The target is a PhoU domain-containing protein from Actinoalloteichus hoggarensis.

Target sequence: MSVTDVVQQLRHAYSRLTTARQAAMVAENAIDEGRDVFDRDTMGSLRPQVDQICRLGRDAADDVRLAHIAIVAAQQFIDDYCVAVAGRGLAEFTPALGPSTARSGTPTALEAAPTDTGSPPNTNADRN

Starting antibody Fv, with each chain numbered sequentially: VH: EVKLVESEGGLVQPGSSMKFSCTASGFTFSDYKMAWVRQVPGKGLEWVANIYLSSSSKDYLDSLKSRFIISRDNAKNILYLQMSSLKSEDTATYYCARFDFPQRYQYWGQGTTLTVSS VL: DIVMTQSQKFMSTSVGDRVSVTCKASQNVRKFLAWYQQKPGQSPKALIYSANNRLSGVPDRFTGSGSGTDFTLTINNVQSEDLAYFCQQERYYSRTFGGGTKLEIK

Predicted structure:
């Protein structure tokens, strides 16, 4: 398998994780909002059912947050592996390996992927 | 580039009202929970309020919720903080912040200073 | 109503030293704690999320540790600047900050 083939497979895997990260972001926002609303609206209640629902809501929010962290870590691992096998991160390769001859994105975007959430290379959750 | 710019601060008297705005650019504003955080001179950071993606869901620091209203205009990419019945203890630098994944305020404005003094 | 306590407001140190900034939560926040740095006249900058995950571009001389209620930011090879560090919990809806710790560097 050539370096070109490896880089293409790494780009594909990274892209699928970006989609998963976007789904986790949507879920995190919805669960956080639901938990926060319930906690706020039931503050001071002594009912045991309220306590159980609050615990489950916190656990659900925690689980989504942990999943999101894992997805970000996996994207960083893919980029680190690209450095190991090709000598450069994914952002440093030209898009000429695929169907396009133009460079994709900013040159530093992929090595900063966890923080690139507002614009194409540095804001994947933001852009996606 | 993600950019957050707070409106001009000011000097007001106790009991007055004031509204800050924060203009966002470089990202899809409606996809993000936003917050106001303030810093009282000589003290640390204090979370004031946040607002979820919809403009109807909001959280406030309990001591402020009767006087402060956070709101957003997703069409104009603007976050607001309406403050009423201002007190001298509300004197602070107010920051607009974007909540980022995972779990932190990643982007902050430059801050805008409110002084409440007779 | 989660109180975040940074018991040392000021810490004297020297360039090259190793320092530990502590943070205690009044309730269990698991690992959902962030650390921020603030330089004089600047907005806060996030360093670490989820107790021990460094953000991109943060030097590895910053290390976060702890879970539950007791957290530590360890700074190796302290650099010459007056800097403040804040912890923040993200498990509960009131996203409270610690009071901050300022390094006074000789």
């Amino acid at each position: 398998m050539s370096v070109t083939d490896v880089v293409q497979q790494l780009r594909h895997a990274y892209s699928r994780l970006t989609t998963a990260r976007q789904a986790a972001m949507v879920a995190e926002n919805a669960i956080d909002e639901g938990r926060d609303v319930f906690d706020r609206d039931t503050m001071g209640s002594l009912r045991p059912q309220v306590d159980q629902i609050c615990r489950l809501g916190r656990d659900a929010a925690d689980d989504v947050r942990l999943a999101h962290i894992a997805i970000v870590a996996a994207q960083q691992f893919i980029d680190d592996y690209c450095v190991a096998v090709a000598g450069r991160g994914l952002a440093e390769f030209t898009p000429a390996l695929g169907p396009s001859t133009a460079r994709s994105g900013t040159p530093t975007a992929l090595e900063a992927a966890p923080t690139d959430t507002g614009s194409p290379p540095n804001t994947n959750a933001d852009r996606n | 580039e993600v950019k957050l710019v707070e409106s001009e601060g000011g000097l007001v008297q106790p009991g007055s009202s004031m509204k800050f705005s924060c203009t966002a650019s470089g990202f899809t504003f409606s996809d993000y929970k936003m917050a106001w955080v303030r810093q009282v001179p000589g003290k640390g950071l204090e979370w004031v309020a946040n607002i979820y993606l919809s403009s109807s869901s909001k959280d406030y620091l309990d001591s402020l919720k009767s006087r402060f209203i956070i709101s957003r205009d997703n069409a104009k990419n603007i976050l607001y903080l309406q403050m009423s019945s201002l007190k001298s203890e509300d004197t602070a630098t107010y920051y607009c912040a974007r909540f980022d994944f995972p779990q932190r305020y990643q982007y902050w404005g430059q801050g805008t200073t409110l002084t409440v003094s007779s | 109503d989660i109180v975040m306590t940074q018991s040392q407001k000021f810490m004297s140190t020297s360039v090259g030293d190793r320092v530990s900034v502590t943070c205690k939560a009044s309730q269990n926040v698991r690992k959902f704690l962030a650390w921020y740095q603030q330089k004089p006249g600047q907005s806060p900058k996030a360093l670490i999320y989820s107790a021990n995950n460094r953000l991109s571009g943060v030097p590895d001389r910053f290390t976060g540790s702890g879970s539950g209620t007791d957290f530590t930011l360890t700074i190796n090879n302290v650099q010459s600047e007056d800097l403040a560090y804040f912890c923040q919990q993200e498990r509960y809806y009131s996203r409270t900050f610690g009071g901050g710790t300022k390094l006074e560097i000789k």

All structures and binding outcomes here are computed predictions, and none comes from an experiment.

## Round 1: VL 90

VL E90D shortens a CDR-L3 glutamate that meets target Arg65 through a backbone hydrogen bond. The modelled interface improves, and this design replaces the starting one as the reference. Asp90 keeps the bond and, in a shifted pose, adds a salt bridge to Arg65. The shorter side chain probably places its carboxylate better against the arginine.

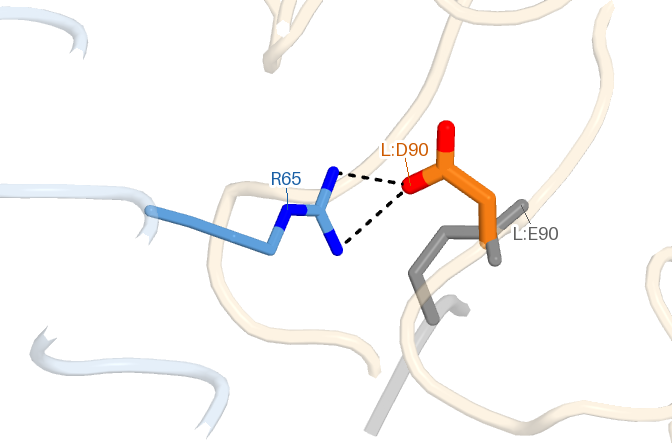
VL E90D beside target Arg65, with the old side chain gray, the new one orange and the target blue. Only one of the repeated predictions is pictured each time, with dashes for its possible hydrogen bonds; the description keeps to bonds found in a majority of the models.

## Round 2: VH 101 and 103

VH F101Y/Q103F alters CDR-H3, where Phe101 lies against target Ala24, Met25, Glu28, Val64, Arg65 and His68, and Gln103 grazes target Arg21. The pair is predicted to destabilize the complex greatly and is dropped. The variant cannot be placed reliably on the target, so no contacts explain the loss.

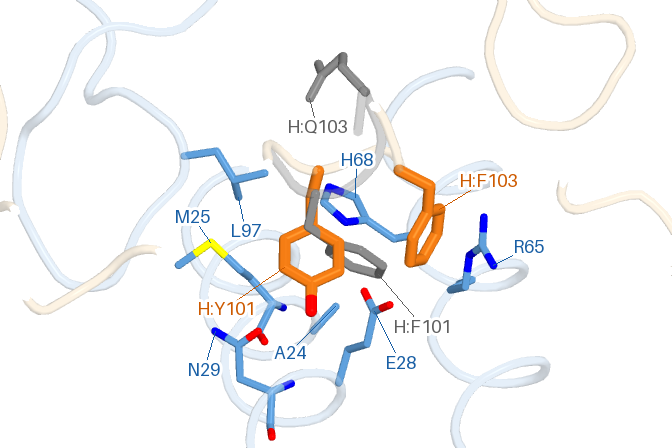
VH F101Y/Q103F laid onto the earlier pose, near target Met25, Glu28, Arg65 and His68.

## Round 3: VH 53, VL 32 and 92

VH L53I accompanies VL F32L/Y92L. On the target, VH Leu53 contacts Asn29 and Glu33, VL Phe32 covers Asp62, Arg65 and Leu66, and VL Tyr92 rests on Arg58. The modelled interface deteriorates, so the reference stands. VL Leu32 keeps the ring's partners, but VH Ile53 and VL Leu92 lose steady contact, and either loss could contribute.

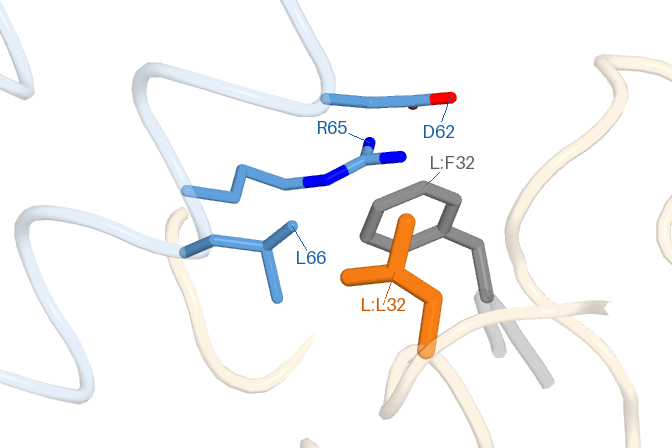
VL F32L with target Asp62, Arg65 and Leu66.

## Round 4: VH 33, VL 93

VH K33R replaces a lysine paired with target Asp32, and VL Y93L a tyrosine resting on target Arg35. Together they are predicted to stabilize the complex, and both are kept. In a different pose, VH Arg33 forms salt bridges with target Glu28 and Asp32 and a hydrogen bond with Asn29, while VL Leu93 fits against target Asp32, Arg35 and Asp36. Arginine's broad charged group plausibly suits this acidic helix, though either edit could carry the gain.

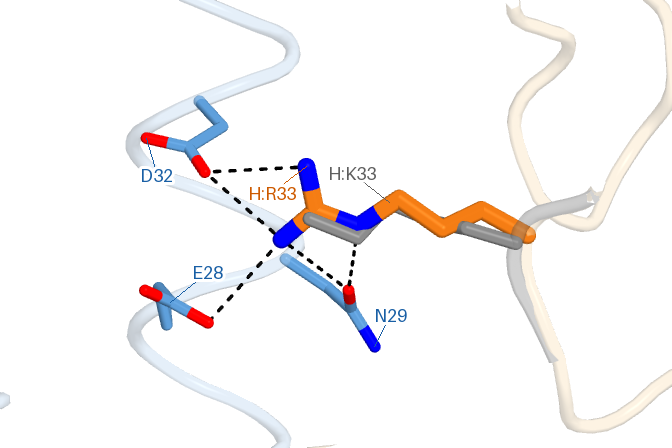
VH K33R near target Glu28, Asn29 and Asp32, with the old binder laid onto the new pose.

## Round 5: VH 52

VH Y52T removes a CDR-H2 ring that spans target Asp32, Glu33 and Asp36 and hydrogen-bonds to the Asp32 backbone. The edit is predicted to destabilize the complex and is discarded. Thr52 reaches only Glu33. Nearby VH serines find new hydrogen bonds, which apparently fail to compensate in this variant.

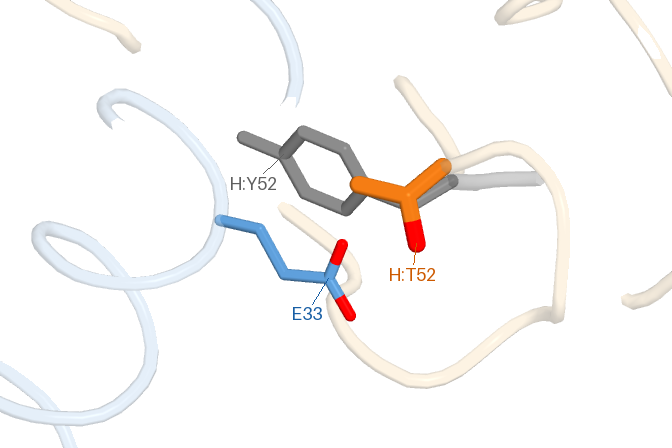
VH Y52T beside target Glu33, with the old binder laid onto the new pose.

## Round 6: VH 53, VL 93

VH L53N changes a leucine that skims target Asn29, while VL L93V shortens the one against target Asp32, Arg35 and Asp36. Neither is kept, as the modelled interface deteriorates. VH Asn53 hydrogen-bonds to Asn29, but VL Val93 retains only Asp36, and VH Arg33 loses its bridge to target Glu28. These losses seem to outweigh the new bond.

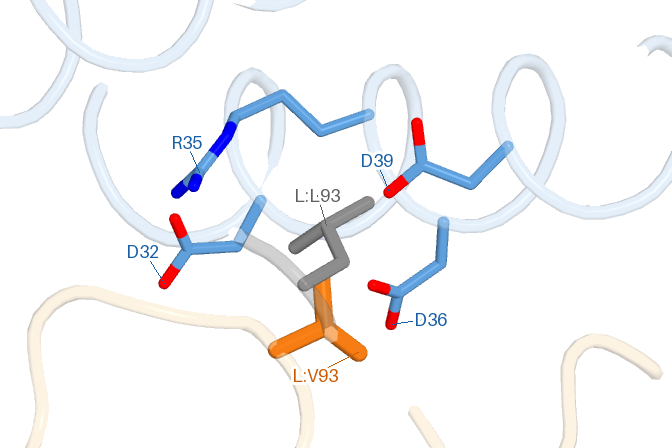
VL L93V with target Asp32, Arg35, Asp36 and Asp39.

## Round 7: VH 59 and 101, VL 31

VH D59S/F101Y comes with VL K31Q. VH Asp59 sits close to the like-charged target Asp36, VH Phe101 contacts target Ala24, Met25, Glu28 and His68, and VL Lys31 touches target Ile69. The modelled interface improves, and all three enter the reference.

VH Ser59 now hydrogen-bonds to Asp36, VH Tyr101 bonds to target Asn29 while staying against Met25 and Glu28, and VL Gln31 moves to target Leu66. Exchanging charge repulsion for a hydrogen bond is a likely benefit, although no edit is tested alone.

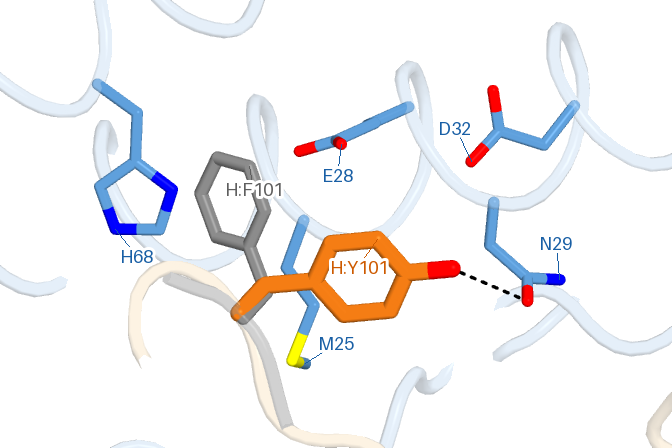
VH F101Y near target Met25, Glu28 and Asn29, with the old binder laid onto the new pose.

## Round 8: VL 90

VL D90G removes the side chain that pairs with target Arg65. This is predicted to destabilize the complex, so aspartate stays. Gly90 preserves the backbone hydrogen bond but has no salt bridge. Glutamate also lacks that bridge, which suggests that a well-placed charge is what favors aspartate.

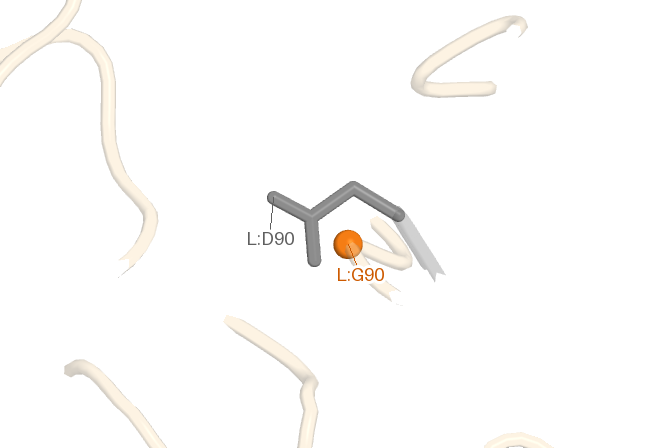
VL D90G, with the old binder laid onto the new pose and no target residue close enough to draw.

## Round 9: VH 33, 52 and 101

In VH R33K/Y52G/Y101H, the outgoing arginine pairs with target Asp32, Tyr52 covers target Asp32, Glu33 and Asp36, and Tyr101 meets target Met25, Glu28 and Asn29. The modelled interface holds about level, and the reference is unchanged.

VH Lys33 keeps the salt bridge, Gly52 loses contact, and His101 adds a hydrogen bond to target Glu28. VH Ser54 and Ser56 gain bonds to target Glu33, and VH Ser57 to target Asp36. Together these gains may offset the missing ring.

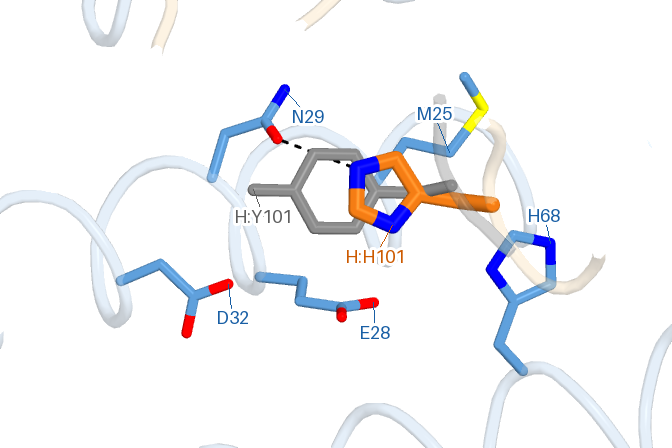
VH Y101H with target Met25, Glu28 and Asn29.

## Round 10: VH 27 and 28, VL 50

VH F27Y/T28I changes residues without lasting target contact, and VL S50A a serine against target Ile69. Predicted stability hardly moves, and the edits are not adopted. VH Ile28 reaches target Ser100, VH Tyr27 remains unengaged, and VL Ala50 only brushes Ile69. These peripheral changes may be minor or may cancel.

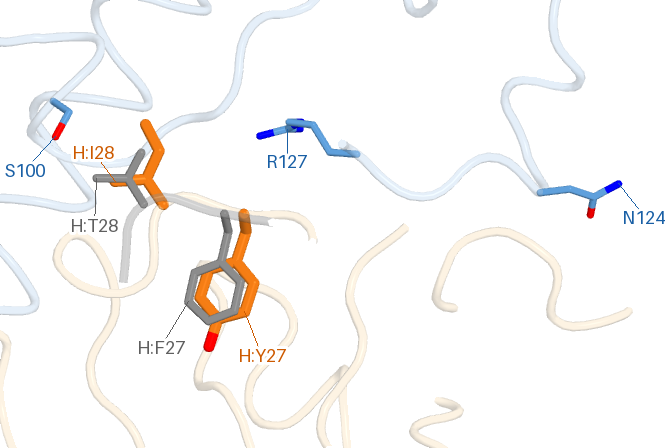
VH F27Y/T28I near target Ser100, Asn124 and Arg127.

## Round 11: VH 28 and 52

VH T28Y/Y52L replaces the unengaged threonine and the tyrosine that hydrogen-bonds to target Asp32 and Asp36. The modelled interface deteriorates, leaving the reference in place. VH Tyr28 reaches target Arg127, and VH Leu52 still touches target Asp32 and Glu33 but forms no hydrogen bonds. Both VH 52 and Ser59 let go of target Asp36, a possible source of the decline.

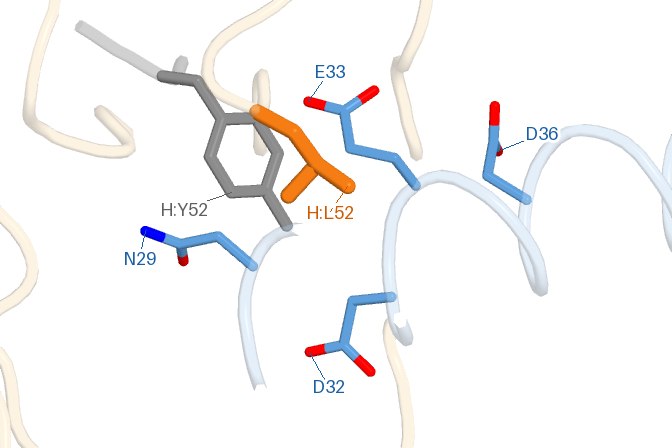
VH Y52L with target Asp32, Glu33 and Asp36.

## Round 12: VH 32 and 102

VH Y32N/P102S exchanges a tyrosine that grazes target Asp126 and Arg127 and a proline lying against target His68. The combination is predicted to destabilize the complex and is set aside. VH Asn32 has no lasting partner, while VH Ser102 still meets His68. The contacts explain little here, though losing proline may loosen CDR-H3.

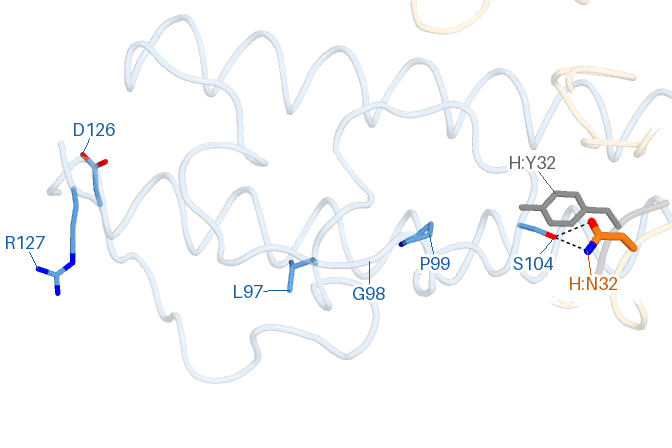
VH Y32N near target Pro99, Asp126 and Arg127.

## Round 13: VH 102, VL 32

VH P102W and VL F32W enlarge the proline on target His68 and the phenylalanine on target Asp62, Arg65 and Leu66. The modelled interface deteriorates, and both are dropped. VH Trp102 adds target Arg21 and Met25, and VL Trp32 adds target Ile69 and a hydrogen bond to Asp62. However, VH Tyr101, VL Gln31 and VL Ser50 lose contacts, so the bulky rings may displace their neighbors.

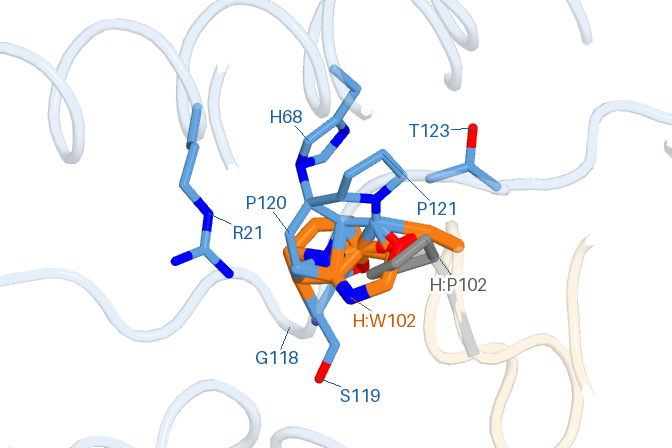
VH P102W near target Arg21 and His68, with the old binder laid onto the new pose.

## Round 14: VH 104

VH R104S removes an arginine that pairs with target Glu28 but also lies near the positive target Arg65. The edit is predicted to destabilize the complex, and arginine is retained. Ser104 makes no lasting contact, and the binder adopts a different pose. The salt bridge probably helps orient the binder and is worth more than the repulsion costs.

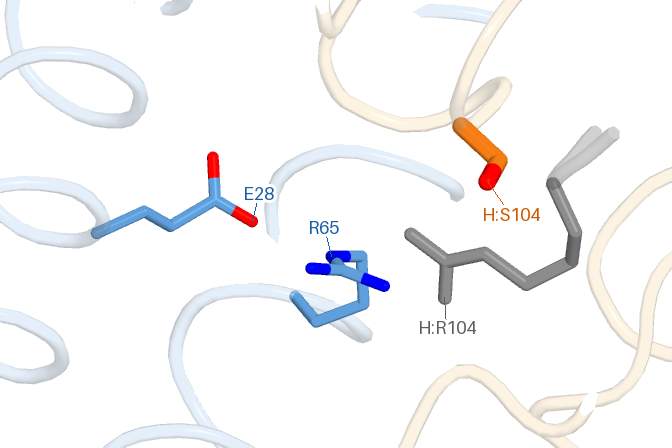
VH R104S with target Glu28 and Arg65.

## Round 15: VH 52, VL 49 and 53

VH Y52F takes the hydroxyl from the tyrosine bonded to target Asp32 and Asp36. Alongside it, VL Y49A/N53D changes residues that lightly touch target Ile69 and, for Tyr49, target Val72. The modelled interface deteriorates sharply, so the reference stands.

VH Phe52 keeps its packing without the hydrogen bonds, and neither new VL residue engages the target. Covering acidic groups without a polar partner may be costly, but the VL edits could contribute as well.

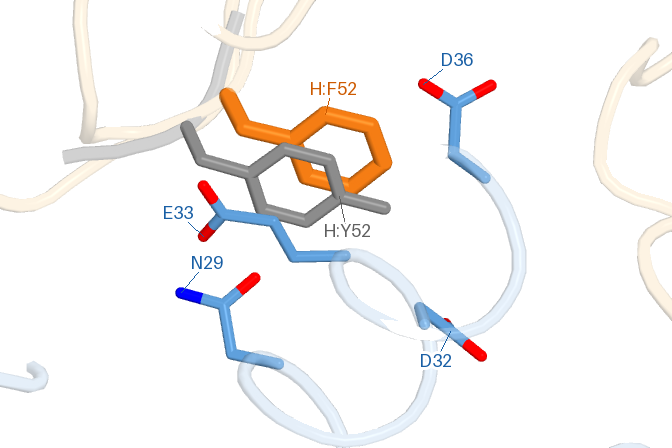
VH Y52F with target Asp32, Glu33 and Asp36.

## Round 16: VH 32 and 52, VL 49

VH Y32D/Y52H joins VL Y49I. On the target, VH Tyr32 skims Asp126 and Arg127, VH Tyr52 covers Asp32, Glu33 and Asp36, and VL Tyr49 brushes Ile69 and Val72. The set is predicted to destabilize the complex and is not kept.

VH Asp32 pairs with target Arg127, VH His52 keeps the packing and the bond to target Asp36, and VL Ile49 meets target Leu97. The bond to the target Asp32 backbone is lost, as is packing by VH Ser59 and Pro102, but no single cause stands out.

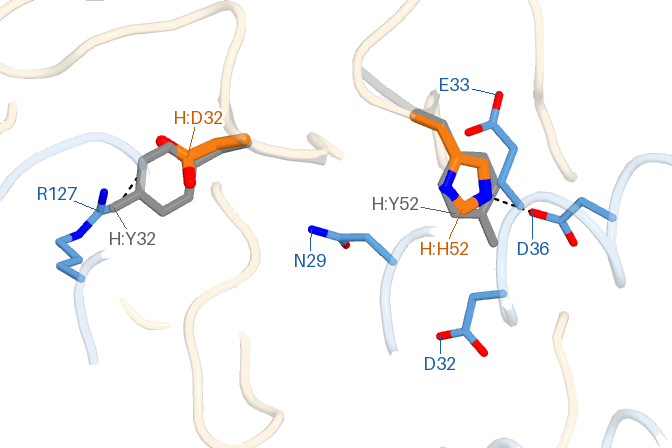
VH Y32D/Y52H near target Asp32, Glu33, Asp36 and Arg127, with the old binder laid onto the new pose.

## What the target wants

The best design is the reference from round 7, carrying VH K33R/D59S/F101Y and VL K31Q/E90D/Y93L. Its interface is confidently modelled and greatly improved over the start.

Final sequence: VH: EVKLVESEGGLVQPGSSMKFSCTASGFTFSDYRMAWVRQVPGKGLEWVANIYLSSSSKSYLDSLKSRFIISRDNAKNILYLQMSSLKSEDTATYYCARFDYPQRYQYWGQGTTLTVSS VL: DIVMTQSQKFMSTSVGDRVSVTCKASQNVRQFLAWYQQKPGQSPKALIYSANNRLSGVPDRFTGSGSGTDFTLTINNVQSEDLAYFCQQDRYLSRTFGGGTKLEIK

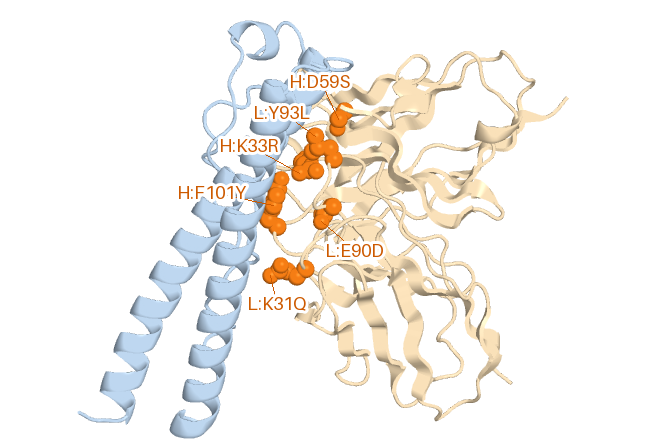
The final complex, with the target pale blue, the binder pale orange and side chains that differ from the start as orange spheres.

Along the target's acidic helix, the predictions favor positive charges and hydrogen-bond donors: VH Arg104 facing target Glu28, VH Arg33 facing target Asp32, and VL Arg95 and a neutral VH Ser59 facing target Asp36. They also favor a polar ring at VH 101 and leucine at VL 93, although the edits at VH 33, 59 and 101 and VL 93 are judged only in combinations. At VH 52, tyrosine supplies both packing and hydrogen bonds, and only the glycine variant, with its accompanying edits, draws level.

On the helix bearing target Asp62 and Arg65, the predictions favor aspartate at VL 90 for its salt bridge to the arginine. VL Arg30 and Arg91 pair with target Asp62, and VL Phe32 provides packing.

The predictions argue against removing the salt bridges at VL 90 and VH 104. Less certainly, they disfavor leucine or phenylalanine at VH 52, a shorter residue at VL 93, and replacing VH Pro102 or VL Phe32. Added bulk and new contacts with target loops do not by themselves ensure a better modelled interface.